# Mutational analysis of a minibinder against a Calothrix fimbrial protein

The target was a fimbrial protein from Calothrix, with the sequence: MATNSDMHGYPYKIYQLLLGSVFILISNITFAKNANAEEPTLDVPVPSSCTLENINNGKAKLAVTSDNKTLSSTIPGGVSGIVTIECNGSATVEISQPKQNSANITQFDLGELSATAKSTALNLNIANPGSPSQTITGSEEVIDDIEVKVDMEAKKGSGLISPGEYNFTVTLTVTPQ

The starting minibinder had the sequence: NTVEITFTGEIEIESRLAPIEQGLVTREELRDELEELRARLEELEAELAEDPGNEEIQAVIELAIEEIEFVEEALQ

A model of the two together, with the target as the first chain:
């Protein structure tokens, strides 16, 4: 009842089961040796780690003030960025000044660009320029998927903002402690 | 661990009209802006000459010409 097309399915499946059994026996011997070695080993610290996610990517928006001098995410028509932070311990959070990516008639100087990152749950309140970094000091609890609100402002010192499509990038950095 | 947040915004040419009609911009300020716009246009044209296929710069040049015409008409 063997056909050439069935030989690929049946023989190698039986063959894989036999290899699995031998692997299990080898693994038991290895674990026994490692178990003895691990008993004398000292505590191994858990590596610090953080994960970040921009959960509204592509949705952050700037609106313009009525005097046409300020682009902002925090005024009516603006939309903040939202980033979640997950860490297994303490971390340092840092926010950049915005960088203008678009070619525009109006170009903003660094002194005209500001960003903030805030979270009530983390007691986080940083700004660039200003206090651009903060260590989130907590108990031994993990930081579990906490939202951070990111905002920016581009404000002309003099003159009005010319028409165009504006694009800025703000960078949030989280360094595990 | 780093994440980038991109903010986008659009300003239409008609947004210039409201500050002028509301008296928020003086004629001296408009003349100063016109000088700045013309200088900026020259910079953009030089940038395009260095990168002639750049469609983003071409679009900004067209918008600058339109804004200059708008400010010139407001000064008449």

All structures and binding outcomes described here were predicted by computation, and none has been measured.

(1) Our calculations indicated that F7V with R40N strongly disfavored complex formation with the target. In the binder's strand, F7 had packed against target A60, L62, S73, V150, D151, M152 and V170. Valine kept the backbone pairing with target F168 but reached only A60, K61, L62 and M152. In the binder's second helix, N40 still bonded to the backbone of target I105 but lost the arginine's hydrogen bonds to N104 and Q107. An underfilled hydrophobic pocket and a shorter polar reach could each have contributed. The starting design remained the running best.

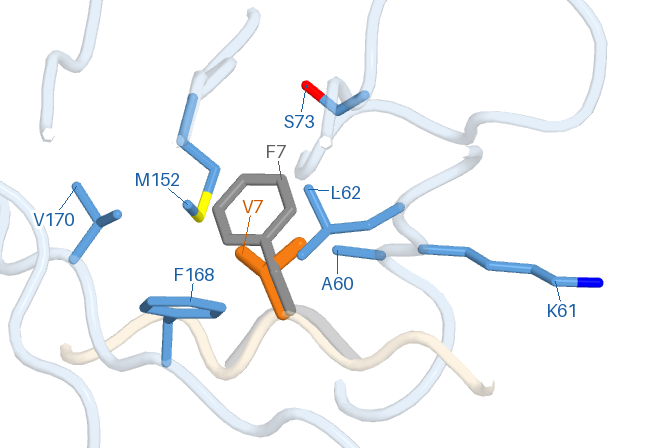
F7V is shown with target A60, L62, M152 and V170, with the old side chain in gray, the new one in orange and target residues in blue. These views use one predicted model apiece and draw its polar contacts as dashes; the text goes by what most predictions agree on, which may be fewer bonds.

(2) The binder was altered by E4Q, and its predicted grip on the target stayed about the same. Like the glutamate, Q4 packed on target T169 and made a backbone hydrogen bond to target N54. Neither contact requires a charge, which may explain the tolerance. The mutation was not kept.

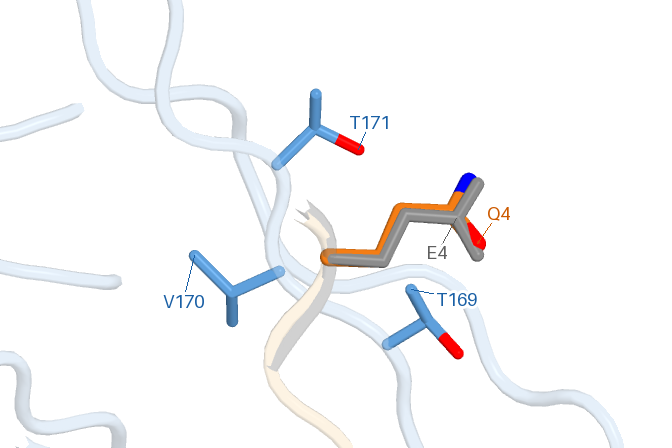
E4Q is shown with target T169, V170 and T171.

(3) The E56D variant was predicted to bind about as well as the running best. E56, in the binder's third helix, had packed on target A103 and hydrogen-bonded to its backbone, whereas the shorter aspartate made no steady contact. That attachment therefore appeared dispensable, and the running best was unchanged.

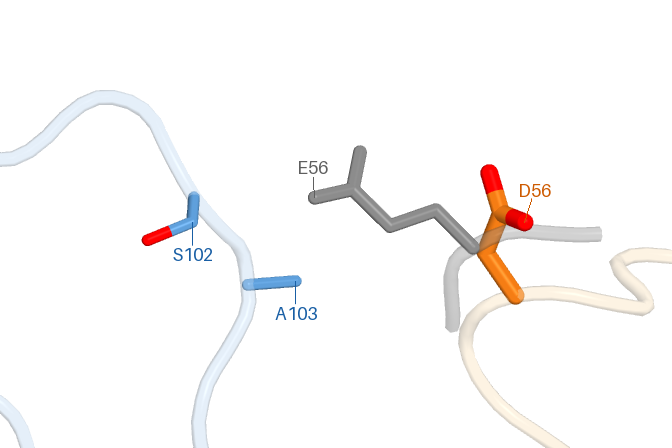
E56D is shown with target S102 and A103.

(4) In our calculations, N1F was roughly neutral toward complex formation. At the tip of the binder's strand, phenylalanine gave up the asparagine's hydrogen bond to the target C50 backbone and its packing on L52. It still touched C50, gained target P176 and preserved the backbone pairing with V174. The new nonpolar contact may have offset the losses. N1 was retained.

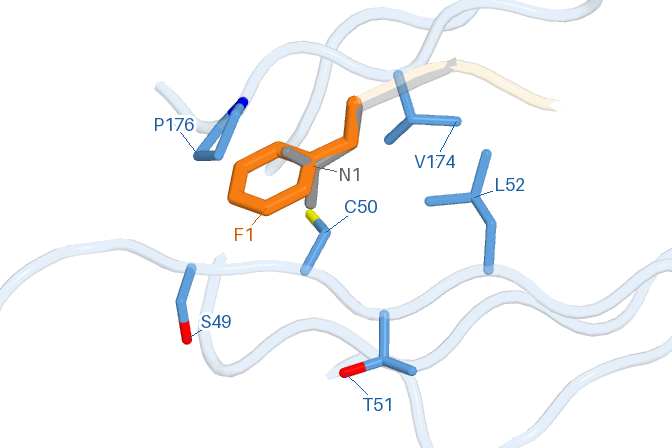
N1F is shown with target C50, L52, V174 and P176.

(5) With F7S, the binder's modelled grip on the target was greatly loosened. The pose shifted, and S7 hydrogen-bonded to the backbones of target C50 and V174, the former partners of binder N1. Binder I11 also lost its packing on target Y166. A small polar side chain cannot fill the space the phenylalanine occupied, and the shift suggested that the ring helped hold the strand in register. F7 was retained.

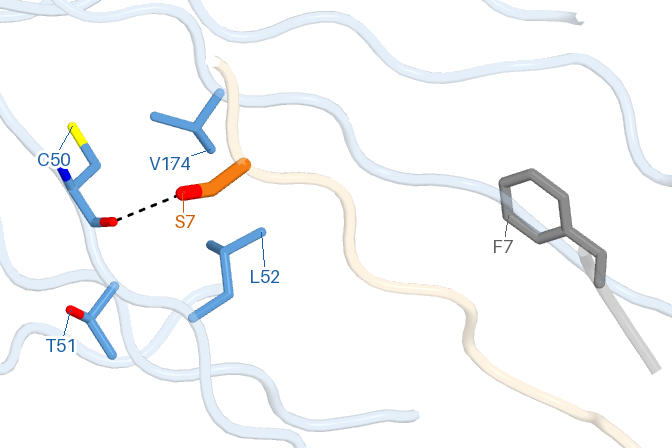
F7S is shown with target C50, T51, L52 and V174, with the old binder laid onto the new pose.

(6) The E10Q variant was expected to bind the target about equally well. E10, in the binder's strand, lay close to the like-charged target E165. Glutamine removed that pairing of negative charges while still packing on E165, so any repulsion had apparently cost little. The mutation was not carried forward.

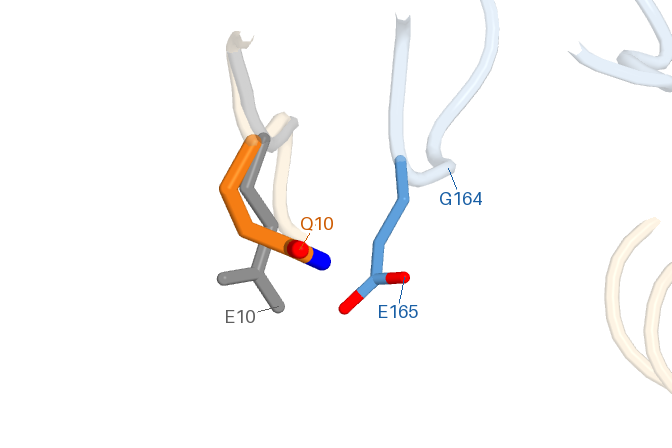
E10Q is shown with target G164 and E165.

(7) Our calculations indicated that I5K with E10D disfavored complex formation. Binder I5 had packed on the hydrophobic target residues V83 and V150. Lysine kept those contacts and added hydrogen bonds to target N54 and N56, but brought a charge beside a nonpolar patch. D10 stayed near target E165 without packing on it, and binder V3 and I11 lost contact with target L172 and I161, respectively. The cost of partly burying a charge was a plausible cause, although neither mutation was tested alone. Both were discarded.

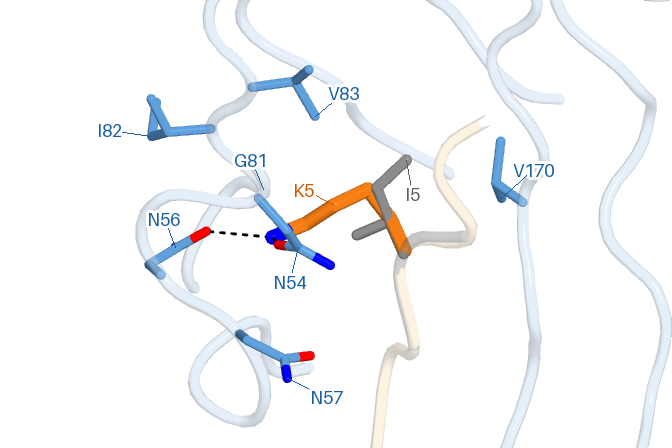
I5K is shown with target N54, N56, V83 and V170.

(8) The binder was altered by E56Y and L63W, both in its third helix, and its predicted grip was loosened. Y56 reproduced the glutamate's contacts with target A103. W63 only grazed target I105, whereas leucine had packed on both I105 and P163. Nearby, binder V60 lost target A103, and binder E67 lost its hydrogen bond to target S162. The added bulk may have disturbed the seating of the helix, but the effect could not be assigned to either ring. Neither mutation was kept.

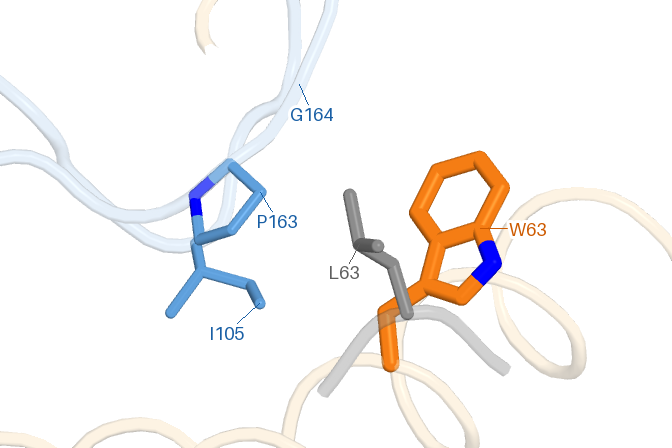
L63W is shown with target I105, P163 and G164.

(9) The V3I variant was predicted to bind much as the running best did. Isoleucine preserved the strand's packing on target L52, N54, V83 and L172 and additionally touched E53. The site seemed to accept either branched hydrophobic residue without rewarding the extra methylene group. V3 was retained.

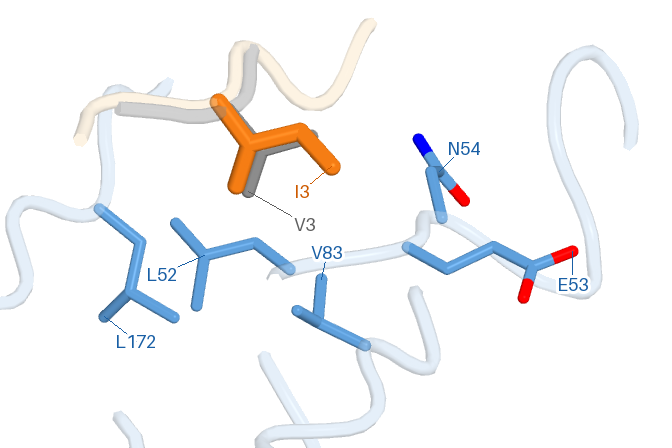
V3I is shown with target L52, E53, N54, V83 and L172.

(10) According to our calculations, G9D had little effect on complex formation. The binder's strand still paired with the backbone of target Y166, and the new side chain packed on target L62. Glycine was thus apparently not essential here, although aspartate offered no clear advantage and was not adopted.

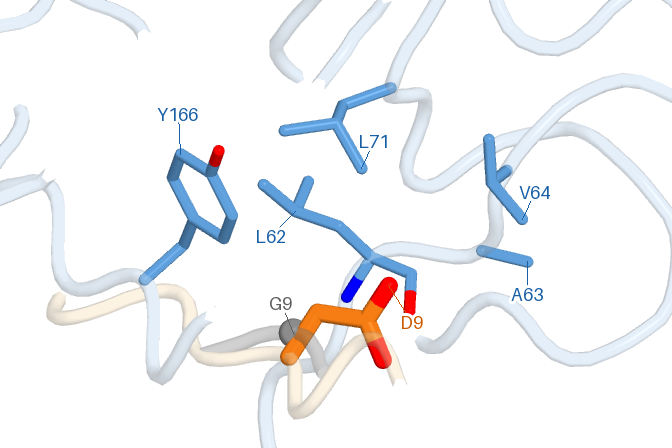
G9D is shown with target L62, V64, L71 and Y166.

(11) After T2V, the binder's computed grip remained essentially as it was. Replacing the hydroxyl with a methyl group removed a hydrogen bond to target T173, and V2 only brushed target L52, T171, L172 and T173. The bond probably contributed little, as is common where water can substitute for a polar partner. The starting design was still the running best.

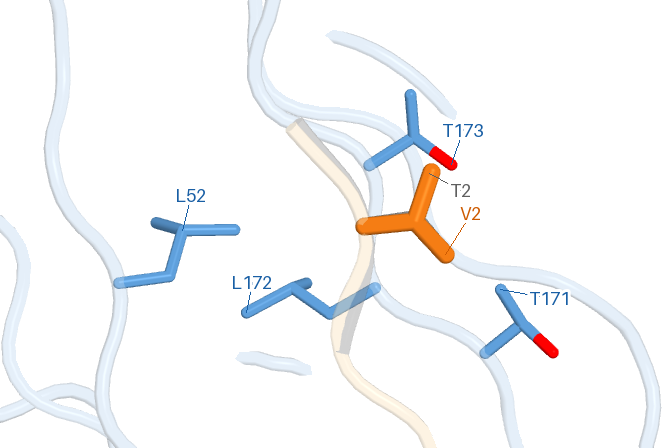
T2V is shown with target L52, T171, L172 and T173.

(12) The variant carrying P19A and E36T was predicted to bind the target better. Position 19, in the binder's first helix, made only glancing contact with target S66 and N68 before and after, and position 36, in the second helix, had no steady contact in either form. The gains lay elsewhere: binder R16 formed side-chain and backbone hydrogen bonds to target N68, and binder E33 packed on target L160. Removing a proline from within a helix may have let it settle against the target loop, but the contacts did not reveal which mutation was responsible. This design became the running best.

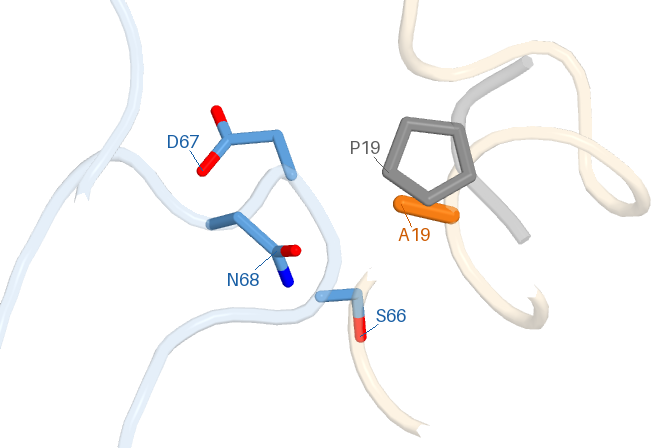
P19A is shown with target S66, D67 and N68.

(13) Our calculations indicated that L63A was about neutral toward complex formation. In the new running best, binder L63 made only marginal contact with target I105, and alanine did likewise. There seemed to be little packing to lose by shortening the side chain. L63 was retained.

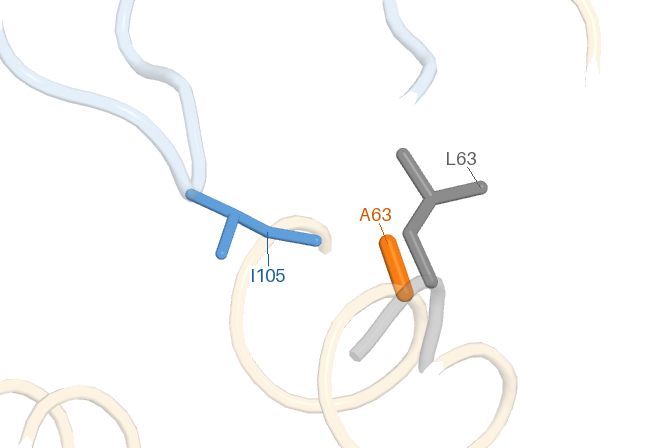
L63A is shown with target I105.

(14) The binder was altered by E4Q and E10D, which loosened its predicted grip. Q4 kept the contacts with target N54 and T169, while D10 remained near the charge of target E165 but no longer packed on it. Binder I11 lost target I161 and binder R16 lost its backbone bond to target N68, although binder S15 and A19 gained contacts with N68 and D67, respectively. E4Q alone had been neutral in the starting design, so aspartate, which is poorly suited to strands, was the likelier cause. Neither mutation was kept.

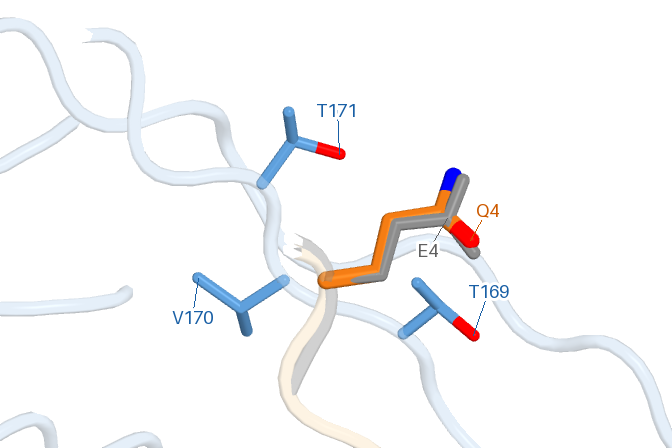
E4Q is shown with target T169, V170 and T171.

(15) The variant carrying I13Y and E56D was expected to bind less well than the running best. In the binder's first helix, I13 had packed on target P163, which tyrosine scarcely reached. Binder R16 lost hydrogen bonds to target N68 and the I161 backbone, packing on N68 and P163 instead, and D56 lost contact with target A103. The earlier neutrality of E56D suggested that the aromatic ring fitted poorly, although I13Y was not isolated. Both mutations were discarded.

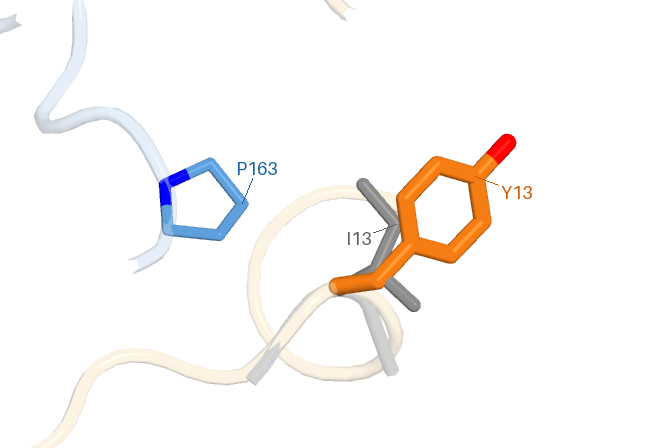
I13Y is shown with target P163.

(16) In our calculations, I13P favored complex formation. Proline preserved the packing on target P163. Binder S15 gained a hydrogen bond to target N68, and binder R16 packed on N68 and P163 while giving up its side-chain bonds to N68 and the I161 backbone and its contact with L160. A similar R16 exchange had occurred in the preceding design, so it did not by itself explain the gain. Proline is often favorable at the start of a helix and may have stiffened the junction with the strand. This design became the running best.

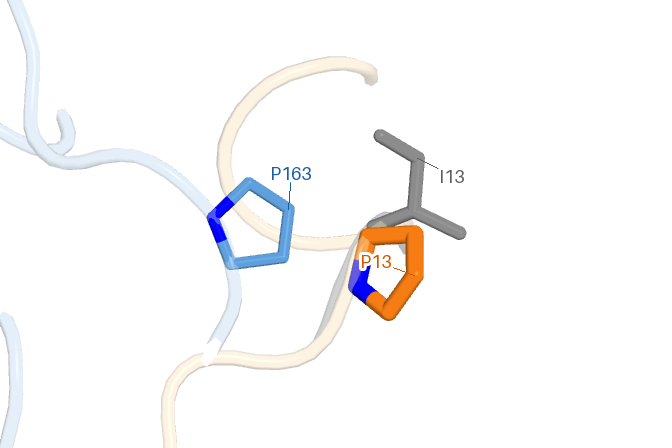
I13P is shown with target P163.

(17) With N1H, the binder's modelled grip was kept about as it was. Histidine maintained the hydrogen bond to the target C50 backbone, the packing on L52 and the pairing with V174, and added packing on C50 and P176. As with phenylalanine, extra contact at the strand's tip brought no evident benefit. The mutation was not kept.

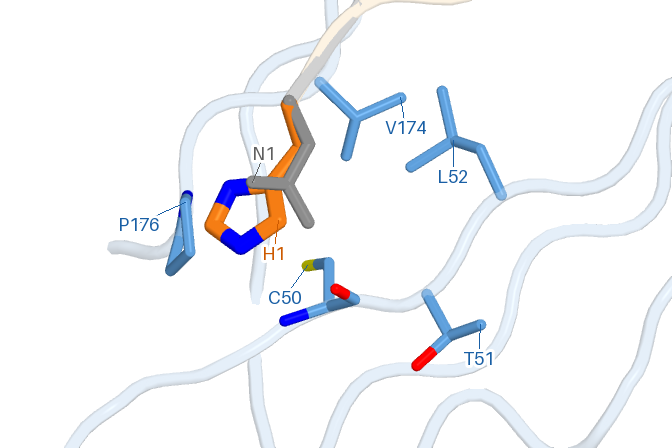
N1H is shown with target C50, L52, V174 and P176.

(18) The T2Y variant was predicted to bind about as well as the running best. Tyrosine traded the hydrogen bond to target T173 for packing on T171 and T173, while binder V3 lost contact with target N54. Together with T2V, this suggested a permissive position. T2 was retained.

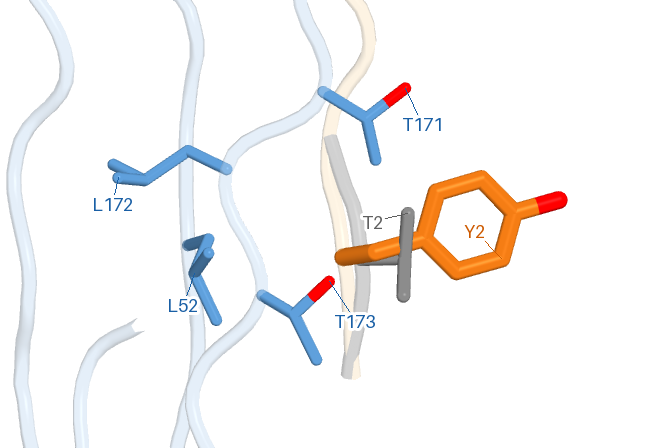
T2Y is shown with target L52, T171, L172 and T173.

The best design overall was design 16, which carried I13P, P19A and E36T and was predicted, with a confidently modelled interface, to bind far better than the starting design.

Its sequence was: NTVEITFTGEIEPESRLAAIEQGLVTREELRDELETLRARLEELEAELAEDPGNEEIQAVIELAIEEIEFVEEALQ

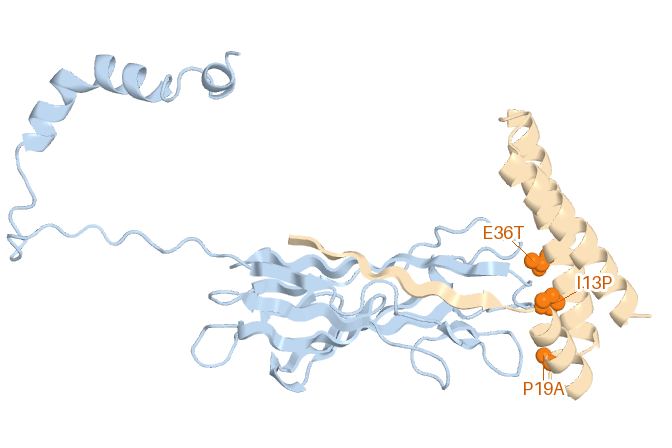
The final complex is shown with the target in pale blue, the binder in pale orange and the side chains that differ from the start as orange spheres.

Overall, the predictions favored a binder strand paired along target G164 to V174, with hydrophobic side chains at binder positions 3, 5, 7 and 11. The clearest preference was for phenylalanine at position 7, against target L62, V150, M152 and V170. Valine or isoleucine suited position 3, while I5 covered target V83 and V150 and the unvaried I11 covered V64, L71, P163 and Y166. Binder positions 1, 2, 4 and 9 tolerated the substitutions tried, and position 10 accepted glutamate or glutamine.

Among the helices, the predictions favored P13 against target P163 and the combination of A19 and T36, with binder S15 and R16 meeting target N68, E33 meeting L160, and R40, V60 and A64 meeting I105. They argued most strongly against a small residue at position 7. Less certainly, because these mutations were tested only in pairs, they argued against lysine at 5, aspartate at 10, tyrosine at 13, asparagine at 40, and aromatic residues at 56 and 63 together.